Q: The target is ribulose-5-phosphate 4-epimerase from Gammaproteobacteria, possibly just one domain of it, and the design is a 93-residue minibinder.

Target sequence: MTEQQLREEMVQIGASLFSRGYATGSAGNLSLLLPDGNLLATPTGACLGELQAQRLSVVTLQGEWISGDKPSKEVTFHRAVYLHNPACKAIVTCTATI

Starting binder: MTFAEYERRADEIADRYGSPPERAARDALVILLYLADRFPGLIGRAEIFRDDDPDDPVELEVDGSFSVIDDDEEEPFETAADALARIAEILSR

Structure prediction before any mutation:
């Protein structure tokens, strides 16, 4: 998938989680591995139902913030998972209360 | 398979267990099934809290297999459908 396709996918995933009652407020985090090896991640404090593709955070696996809004603090954990699991292309964490 | 097709499949599974807790488990399953189909090697976690037990979530974990975690006990399943059934059972107690 292209970077633009992955950005649009993240927006769609976030909207779906939010509409189903997951990630109410700013809970929940997503990241996707980009074709260039960098991470596309949800920004800190972002509402998953209101993500904007052009504002998503881009971070290196070494932790450098490259572009977009400030990345979620969970990105440190996500980077560790990607580095330890070479086959991992996506990480999702979501919560719901019933 | 489209997102709507995953939704129908999850509804068929959830109808066996039929209540609001099972619907939350169904929604977690639909999202994780969709993502697992789109992203081979997905690592995902859904946490589901009850209003009256905020310290003890039921968790679904996806990492090459499906695991349900309750009271810090991990139980593996071969399929998402079996994990959903277990989550729905736990949430109905």

What is the site like?

A: It combines an exposed strand with a neighboring helix. The binder's first strand pairs, backbone to backbone, with the target from Ala90 to Ile98. Its second helix lies against the target's Ile13, Leu17 and Tyr22, a hydrophobic patch flanked by Glu9 and Arg20, and its first helix also reaches that arginine. All structures and outcomes here come from a structural model, so they are plausible predictions that no measurement has checked.

Q: Each round mutates the baseline, meaning the best binder so far. What comes of G41F, I43A and I48M?

A: Predicted affinity falls, and the starting design stays. In it, loop residue Gly41 skims the target around Lys89, while on the first strand Ile43 rests against the target's Asn85 and Cys88, and Ile48 against target Ile98. The mutant cannot be placed reliably, so its contacts are unknown. Crowding at position 41 or lost packing at 43 could each contribute.

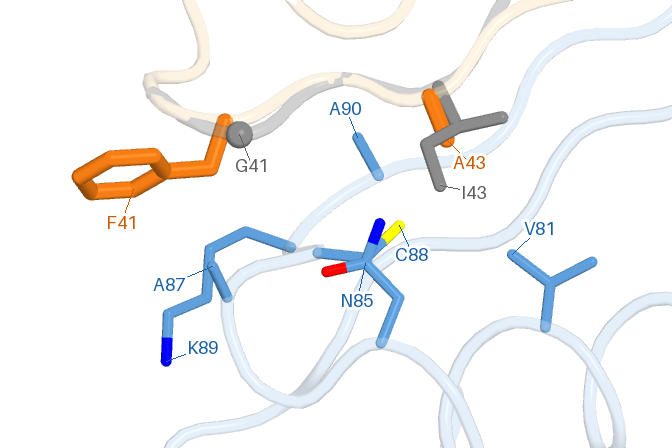
I43A and G41F near target Asn85, Cys88 and Lys89, with old side chains gray, new ones orange and target residues blue. Only one of the repeated predictions is pictured each time, with dashes for its possible hydrogen bonds; the discussion ignores those that don't recur across predictions.

Q: What about F49K, on the first strand?

A: Predicted affinity rises, making this the baseline. Phe49 lies against the target's Thr95 and Thr97; lysine keeps the Thr95 contact and the backbone hydrogen bonds to target Ala96 and Ile98. Elsewhere, binder Glu47 gains a hydrogen bond to target Thr95, and binder Arg38 meets target Met1. A flexible chain with a polar tip may suit these threonines better than an aromatic ring.

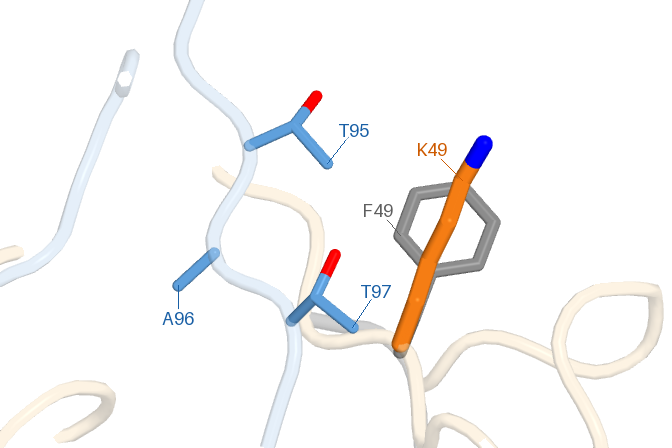
F49K beside target Thr95, Ala96 and Thr97.

Q: And D27E, E47T and I48V together?

A: They are predicted to improve binding, and all are kept. On the second helix, Glu27 preserves the aspartate's salt bridge to target Arg20 but shifts its packing from that arginine to Tyr22. Thr47 still touches target Thr95, without the glutamate's hydrogen bond, and Val48 still touches target Ile98. The binder also gains packing against the target's Ser16, Arg20 and Val81. Threonine and valine both favor strands, which may help, but no mutation can be credited alone.

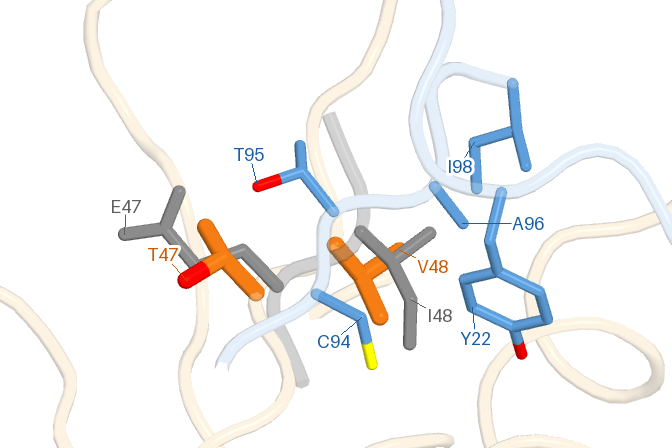
E47T and I48V with target Cys94, Thr95, Ala96 and Ile98.

Q: How do F3M, Y6F and E27Q fare?

A: Predicted binding is reduced, so they are dropped. On the first helix, Phe3 sits against the target's Gln12 and Ser16, which methionine only grazes. Phe6 lacks the hydroxyl that bonds Tyr6 to target Ser16, and neutral Gln27 gives up the salt bridge to target Arg20 and the contact with Tyr22. Any of these losses could matter.

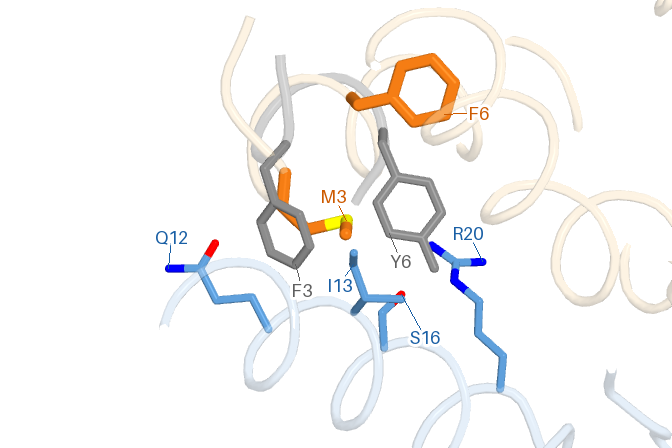
F3M and Y6F near target Gln12, Ile13, Ser16 and Arg20.

Q: What does L35A do on its own?

A: Predicted affinity falls sharply, and leucine stays. From the second helix, Leu35 spans the target's Ile13 and Val92, whereas alanine reaches only Val92. The binder's first helix also changes its contacts, with Tyr6 losing target Ser16. The leucine probably fills a hydrophobic space between the target's helix and strand that a methyl group cannot.

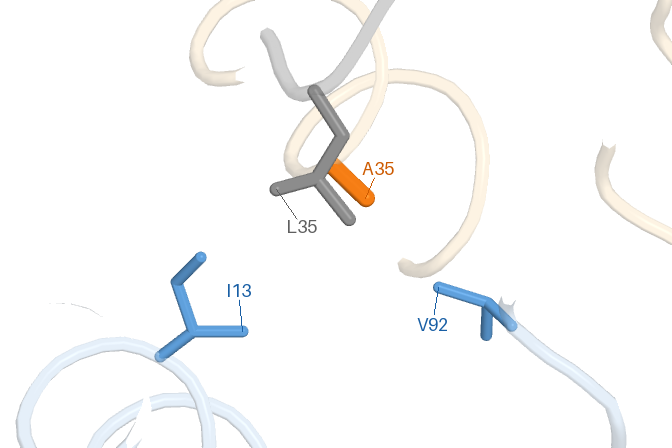
L35A with target Ile13 and Val92.

Q: What happens with E27D, T47R and R50E?

A: The result is far inferior by the score and is discarded. In the baseline, Glu27 meets the target's Arg20 and Tyr22, Thr47 its Thr95, and Arg50 its Ile98. No dependable arrangement emerges for the mutant. Earlier baselines accommodate Asp27, which casts some suspicion on the two charge changes in the strand without establishing a cause.

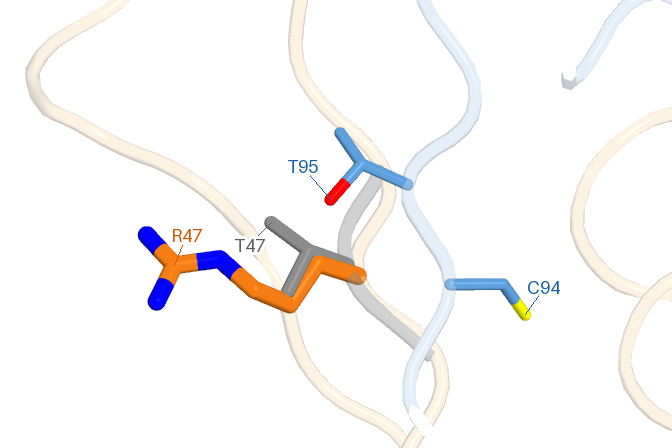
T47R beside target Cys94 and Thr95.

Q: And E7D, in the first helix?

A: Predicted affinity decreases greatly, so Glu7 remains. The glutamate hydrogen-bonds to target Ser16 and holds target Arg20 through both a salt bridge and a hydrogen bond involving the backbone. Aspartate keeps only the salt bridge, and binder Tyr6 and Ala10 lose their packing too. The charge is the same, so the reach of one extra methylene seems to be what counts.

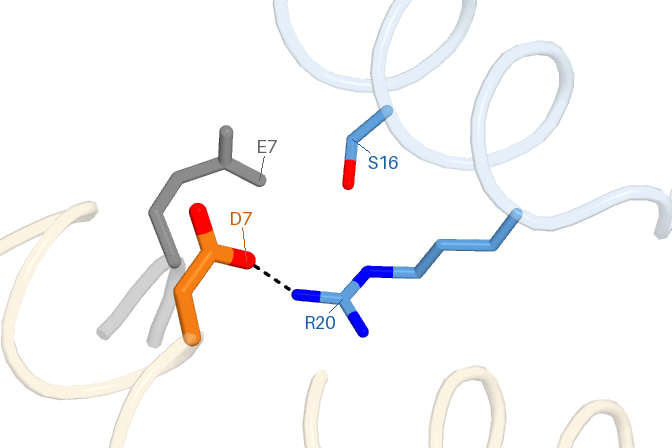
E7D with target Ser16 and Arg20.

Q: What is the outcome of F3Y, P40Y and I43S?

A: They are predicted to impair binding severely, and none is kept. Beforehand, Phe3 touches the target's Gln12 and Ser16, loop residue Pro40 its Lys89, and Ile43 its Val81, Asn85 and Cys88. The mutant's position is too uncertain to assign contacts. Small, polar serine would plausibly forfeit the isoleucine's packing, though either tyrosine may share the blame.

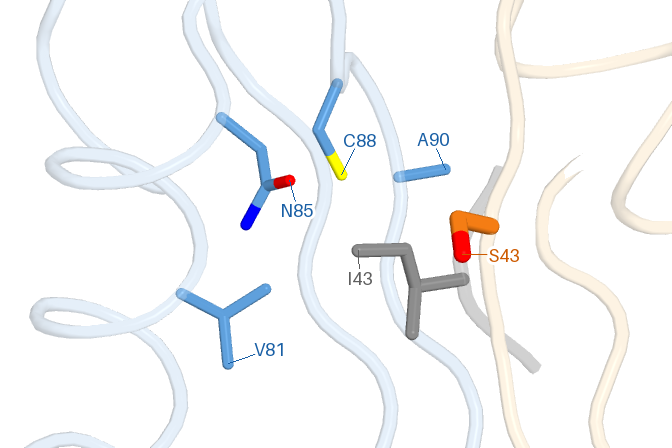
I43S, with the variant laid onto the earlier design's pose, near target Val81, Asn85, Cys88 and Ala90.

Q: How about R50Q?

A: Predicted affinity decreases, and the baseline stands. Both side chains lie against target Ile98 at the end of the paired strands, so the contacts do not explain the difference.

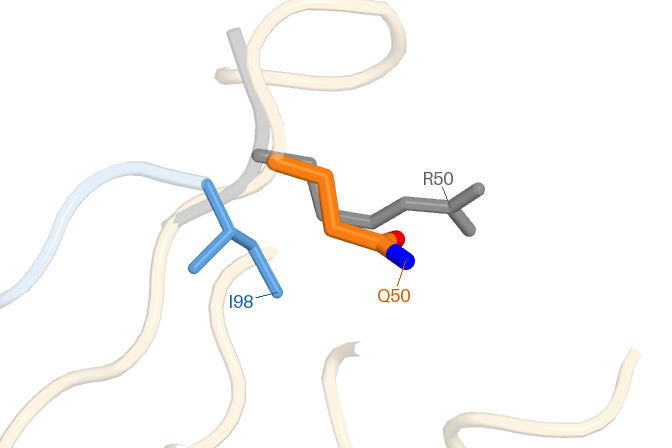
R50Q beside target Ile98.

Q: What follows from A10L?

A: Predicted binding is improved, and Leu10 joins the baseline. Like alanine, it touches target Arg20 from the first helix, but it can presumably cover more of the arginine's hydrocarbon stem. Binder Ala24 also picks up a contact with target Ile98.

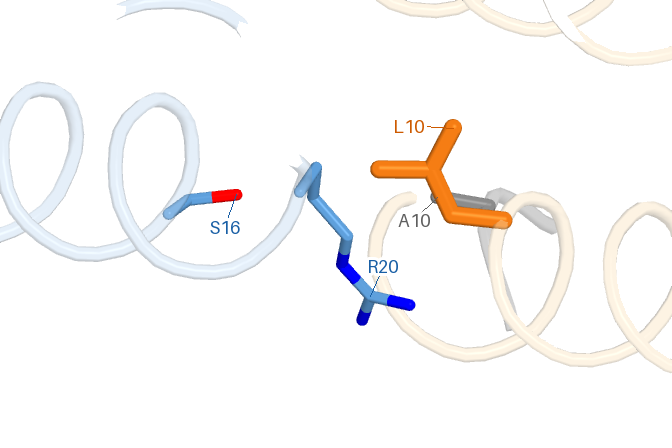
A10L with target Ser16 and Arg20.

Q: What of the round with D15R, P21A and A88F?

A: Predicted affinity increases, and all three carry forward. Positions 15 and 88, in the binder's first and third helices, make no lasting contact with the target before or after. In the second helix, Ala21 only brushes target Ile98, where proline packs against it. The contacts offer no reason for the gain; an effect within the binder's own fold is possible.

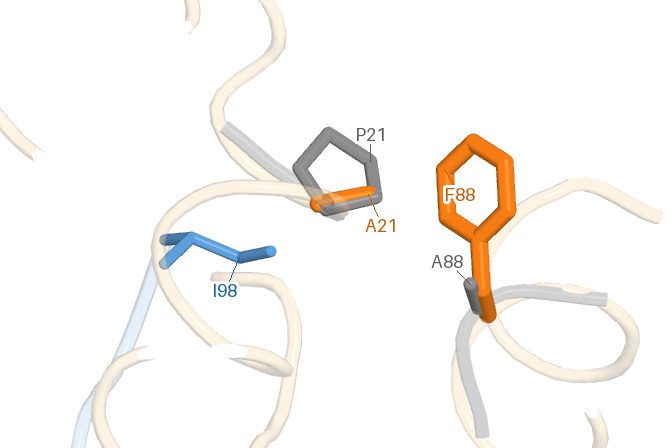
P21A and A88F, shown with target Ile98.

Q: And D11A, A24D and F39W?

A: Predicted binding is greatly reduced, so the set is rejected. Ala11 loses the aspartate's salt bridge to target Arg20, and Asp24 loses the alanine's packing on target Ile98. In the loop, Trp39 keeps the phenylalanine's contacts with the target's Ile13, Leu32 and Ala90, trading Met1 for Glu9 and Val92. Farther along, binder Val48 leaves target Ile98 and binder Lys49 loses its backbone bond to target Ala96. New contacts around the loop apparently fail to offset the losses elsewhere.

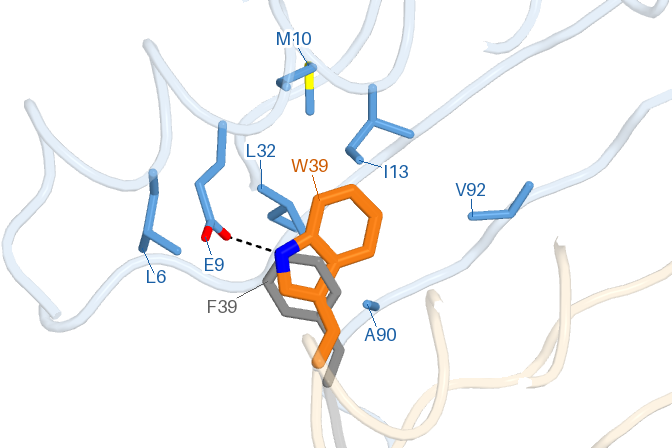
F39W among target Glu9, Ile13, Leu32, Ala90 and Val92.

Q: How do D51K, E61L and I90L compare?

A: This variant is superior by the score and becomes the baseline. Just past the first strand, Lys51 retains the aspartate's contact with target Thr97 and backbone bond to target Ile98, and adds packing against that isoleucine. Binder positions 61 and 90 have no stable target contact either way, and binder Tyr6 loses its packing on target Ser16. The longer lysine may cover the target's end better, though the leucines could contribute through the fold.

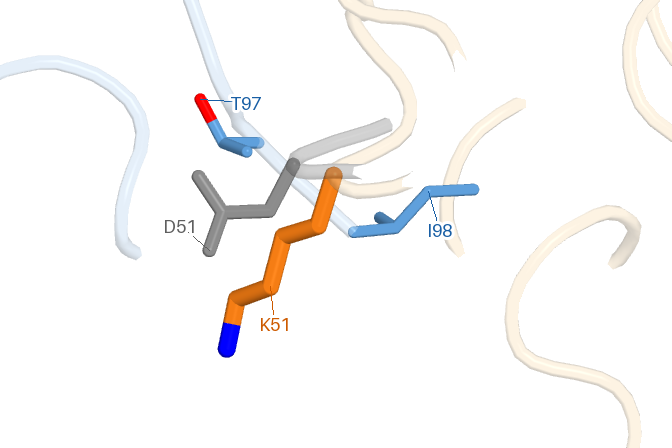
D51K beside target Thr97 and Ile98.

Q: What do S19N, L42V and P76T give?

A: Predicted affinity falls, and they are left behind. Loop residue Leu42 touches the target's Ala90 and Val92, but the shorter valine reaches only Ala90. Binder Glu7 also loses its backbone hydrogen bond with target Arg20, although Tyr6 regains its packing. Binder positions 19 and 76 never settle against the target, so position 42 is the likeliest cause, though it is not isolated.

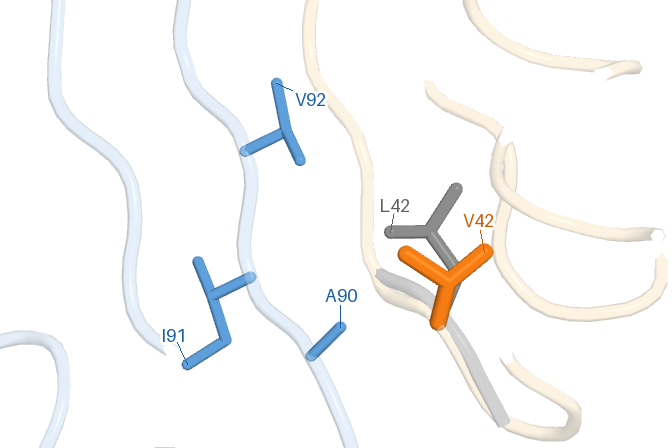
L42V with target Ala90, Ile91 and Val92.

Q: What about P20V, I43V and R50Y?

A: Predicted affinity falls steeply, leaving the baseline as it is. Binder positions 20 and 50 still touch target Ile98, though Lys51 stops packing there. Val43 keeps target Cys88 but loses Asn85, along with the backbone bonds to target Ala90 and Val92. This suggests that the strand pairing loosens at that end, although any of the mutations might contribute.

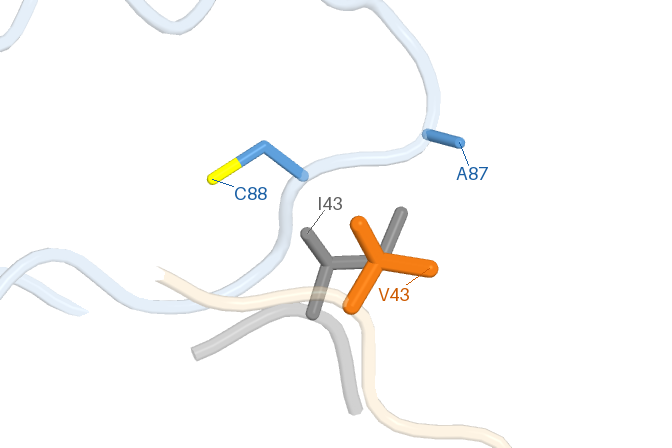
I43V, with the old binder laid onto the new pose, near target Ala87 and Cys88.

Q: And T79R?

A: Predicted binding is essentially unchanged, and Thr79 is retained. Neither residue engages the target consistently from this binder loop, which fits the lack of effect.

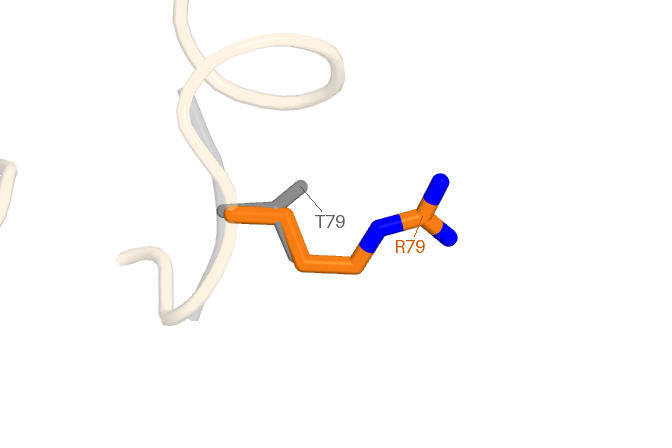
T79R, with no target residue close enough to be drawn.

Q: How does the round with L10A, I31V and V48S turn out?

A: It is predicted to impair binding strongly and is set aside. Ala10 still touches target Arg20, but undoes an earlier gain. On the second helix, Ile31 contacts the target's Leu17 and Tyr22, while valine holds only Leu17. Ser48 scarcely reaches target Ile98, which Val48 packs against. Each mutation removes nonpolar surface, and the costs may add up.

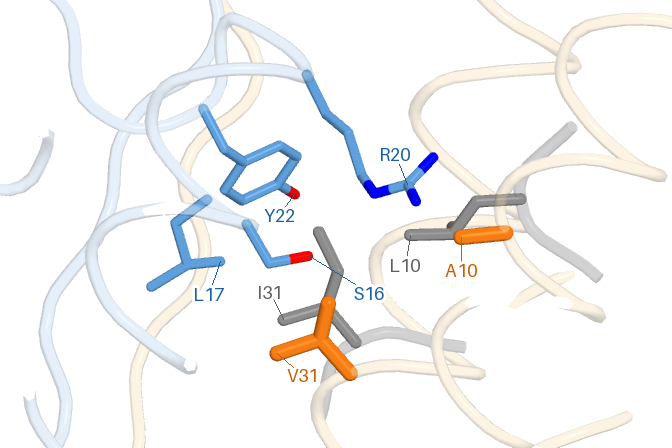
I31V and L10A with target Ser16, Leu17, Arg20 and Tyr22.

Q: What comes of F39P, L42M and K49Q?

A: The variant is far inferior by the score and is not adopted. In the baseline, Phe39 nestles among the target's Met1, Glu9, Ile13, Leu32 and Ala90, Leu42 meets its Ala90 and Val92, and Lys49 its Thr95 and Thr97. The model finds no trustworthy fit for the mutant. Proline removes the aromatic ring and constrains the backbone, making it a reasonable but unproven suspect.

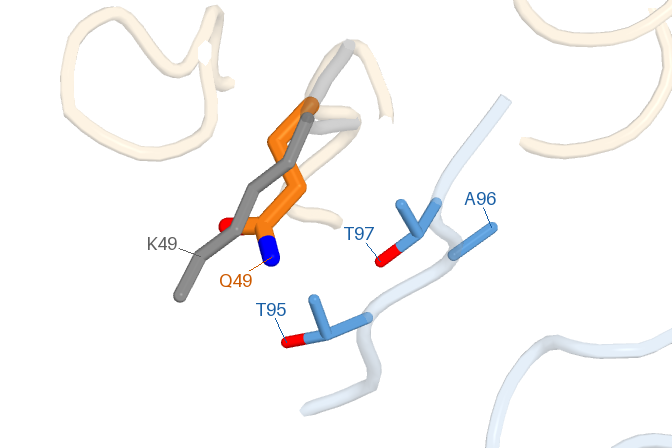
K49Q, with the variant laid onto the earlier design's pose, beside target Thr95, Ala96 and Thr97.

Q: What does G44F do, on the first strand?

A: Predicted affinity decreases markedly, so glycine stays. Gly44 hardly contacts target Val92, whereas phenylalanine packs against both Val92 and Cys94. Despite this and some gains elsewhere, binder Leu42 loses target Val92, Arg38 loses target Met1, and Lys49 loses target Thr95. The ring may wedge into a tight spot and displace its neighbors.

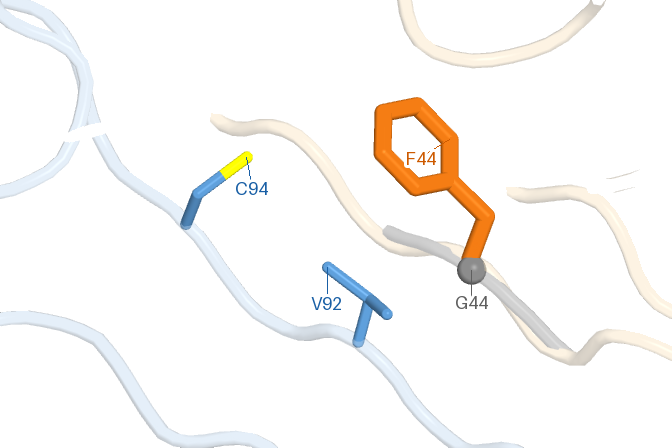
G44F with target Val92 and Cys94.

Q: Which design is best overall?

A: It is the baseline carrying A10L, D15R, P21A, D27E, E47T, I48V, F49K, D51K, E61L, A88F and I90L. Its predicted binding is greatly improved over the start, and its interface is modelled with confidence.

Final binder: MTFAEYERRLDEIARRYGSPAERAAREALVILLYLADRFPGLIGRATVKRKDDPDDPVELLVDGSFSVIDDDEEEPFETAADALARIFELLSR

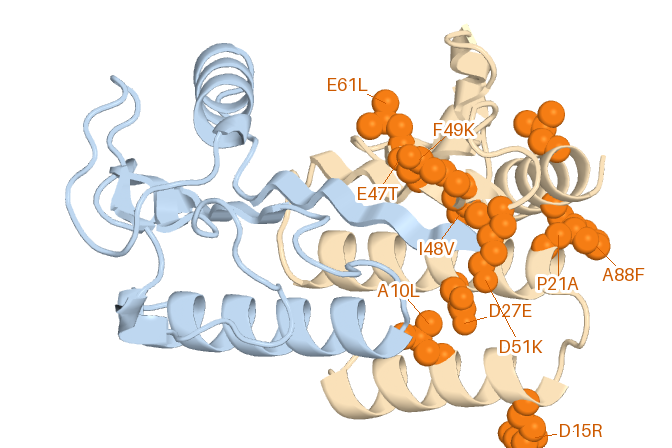
The whole final complex, with the target pale blue, the binder pale orange and side chains that differ from the start as orange spheres.

Q: So what does this target want from a binder?

A: The predictions favor a strand that pairs with the target from Ala90 to Ile98, through the backbone of binder positions 43, 45, 47, 49 and 51. Along it, they prefer isoleucine at 43, tiny glycine at 44, lysine over phenylalanine at 49 and arginine over glutamine at 50. Thr47, Val48 and Lys51 fit too, though the evidence for them, as for Ile43, comes only from combined mutations.

Beside the strand, they favor substantial hydrophobic side chains, namely the binder's Ile31, Leu35, Phe39 and Leu42, over the target's Ile13, Leu17, Tyr22, Ala90 and Val92. The case for Leu35 is the clearest. Around target Arg20 and Ser16, they favor a full-length glutamate at binder position 7 and leucine at 10, with Tyr6 and Asp11 adding polar contacts.

The predictions argue against shortening Glu7, trimming the hydrophobic side chains or putting bulk at position 44. Added contacts are no guarantee of higher predicted affinity, particularly when existing packing or strand pairing is lost along the way.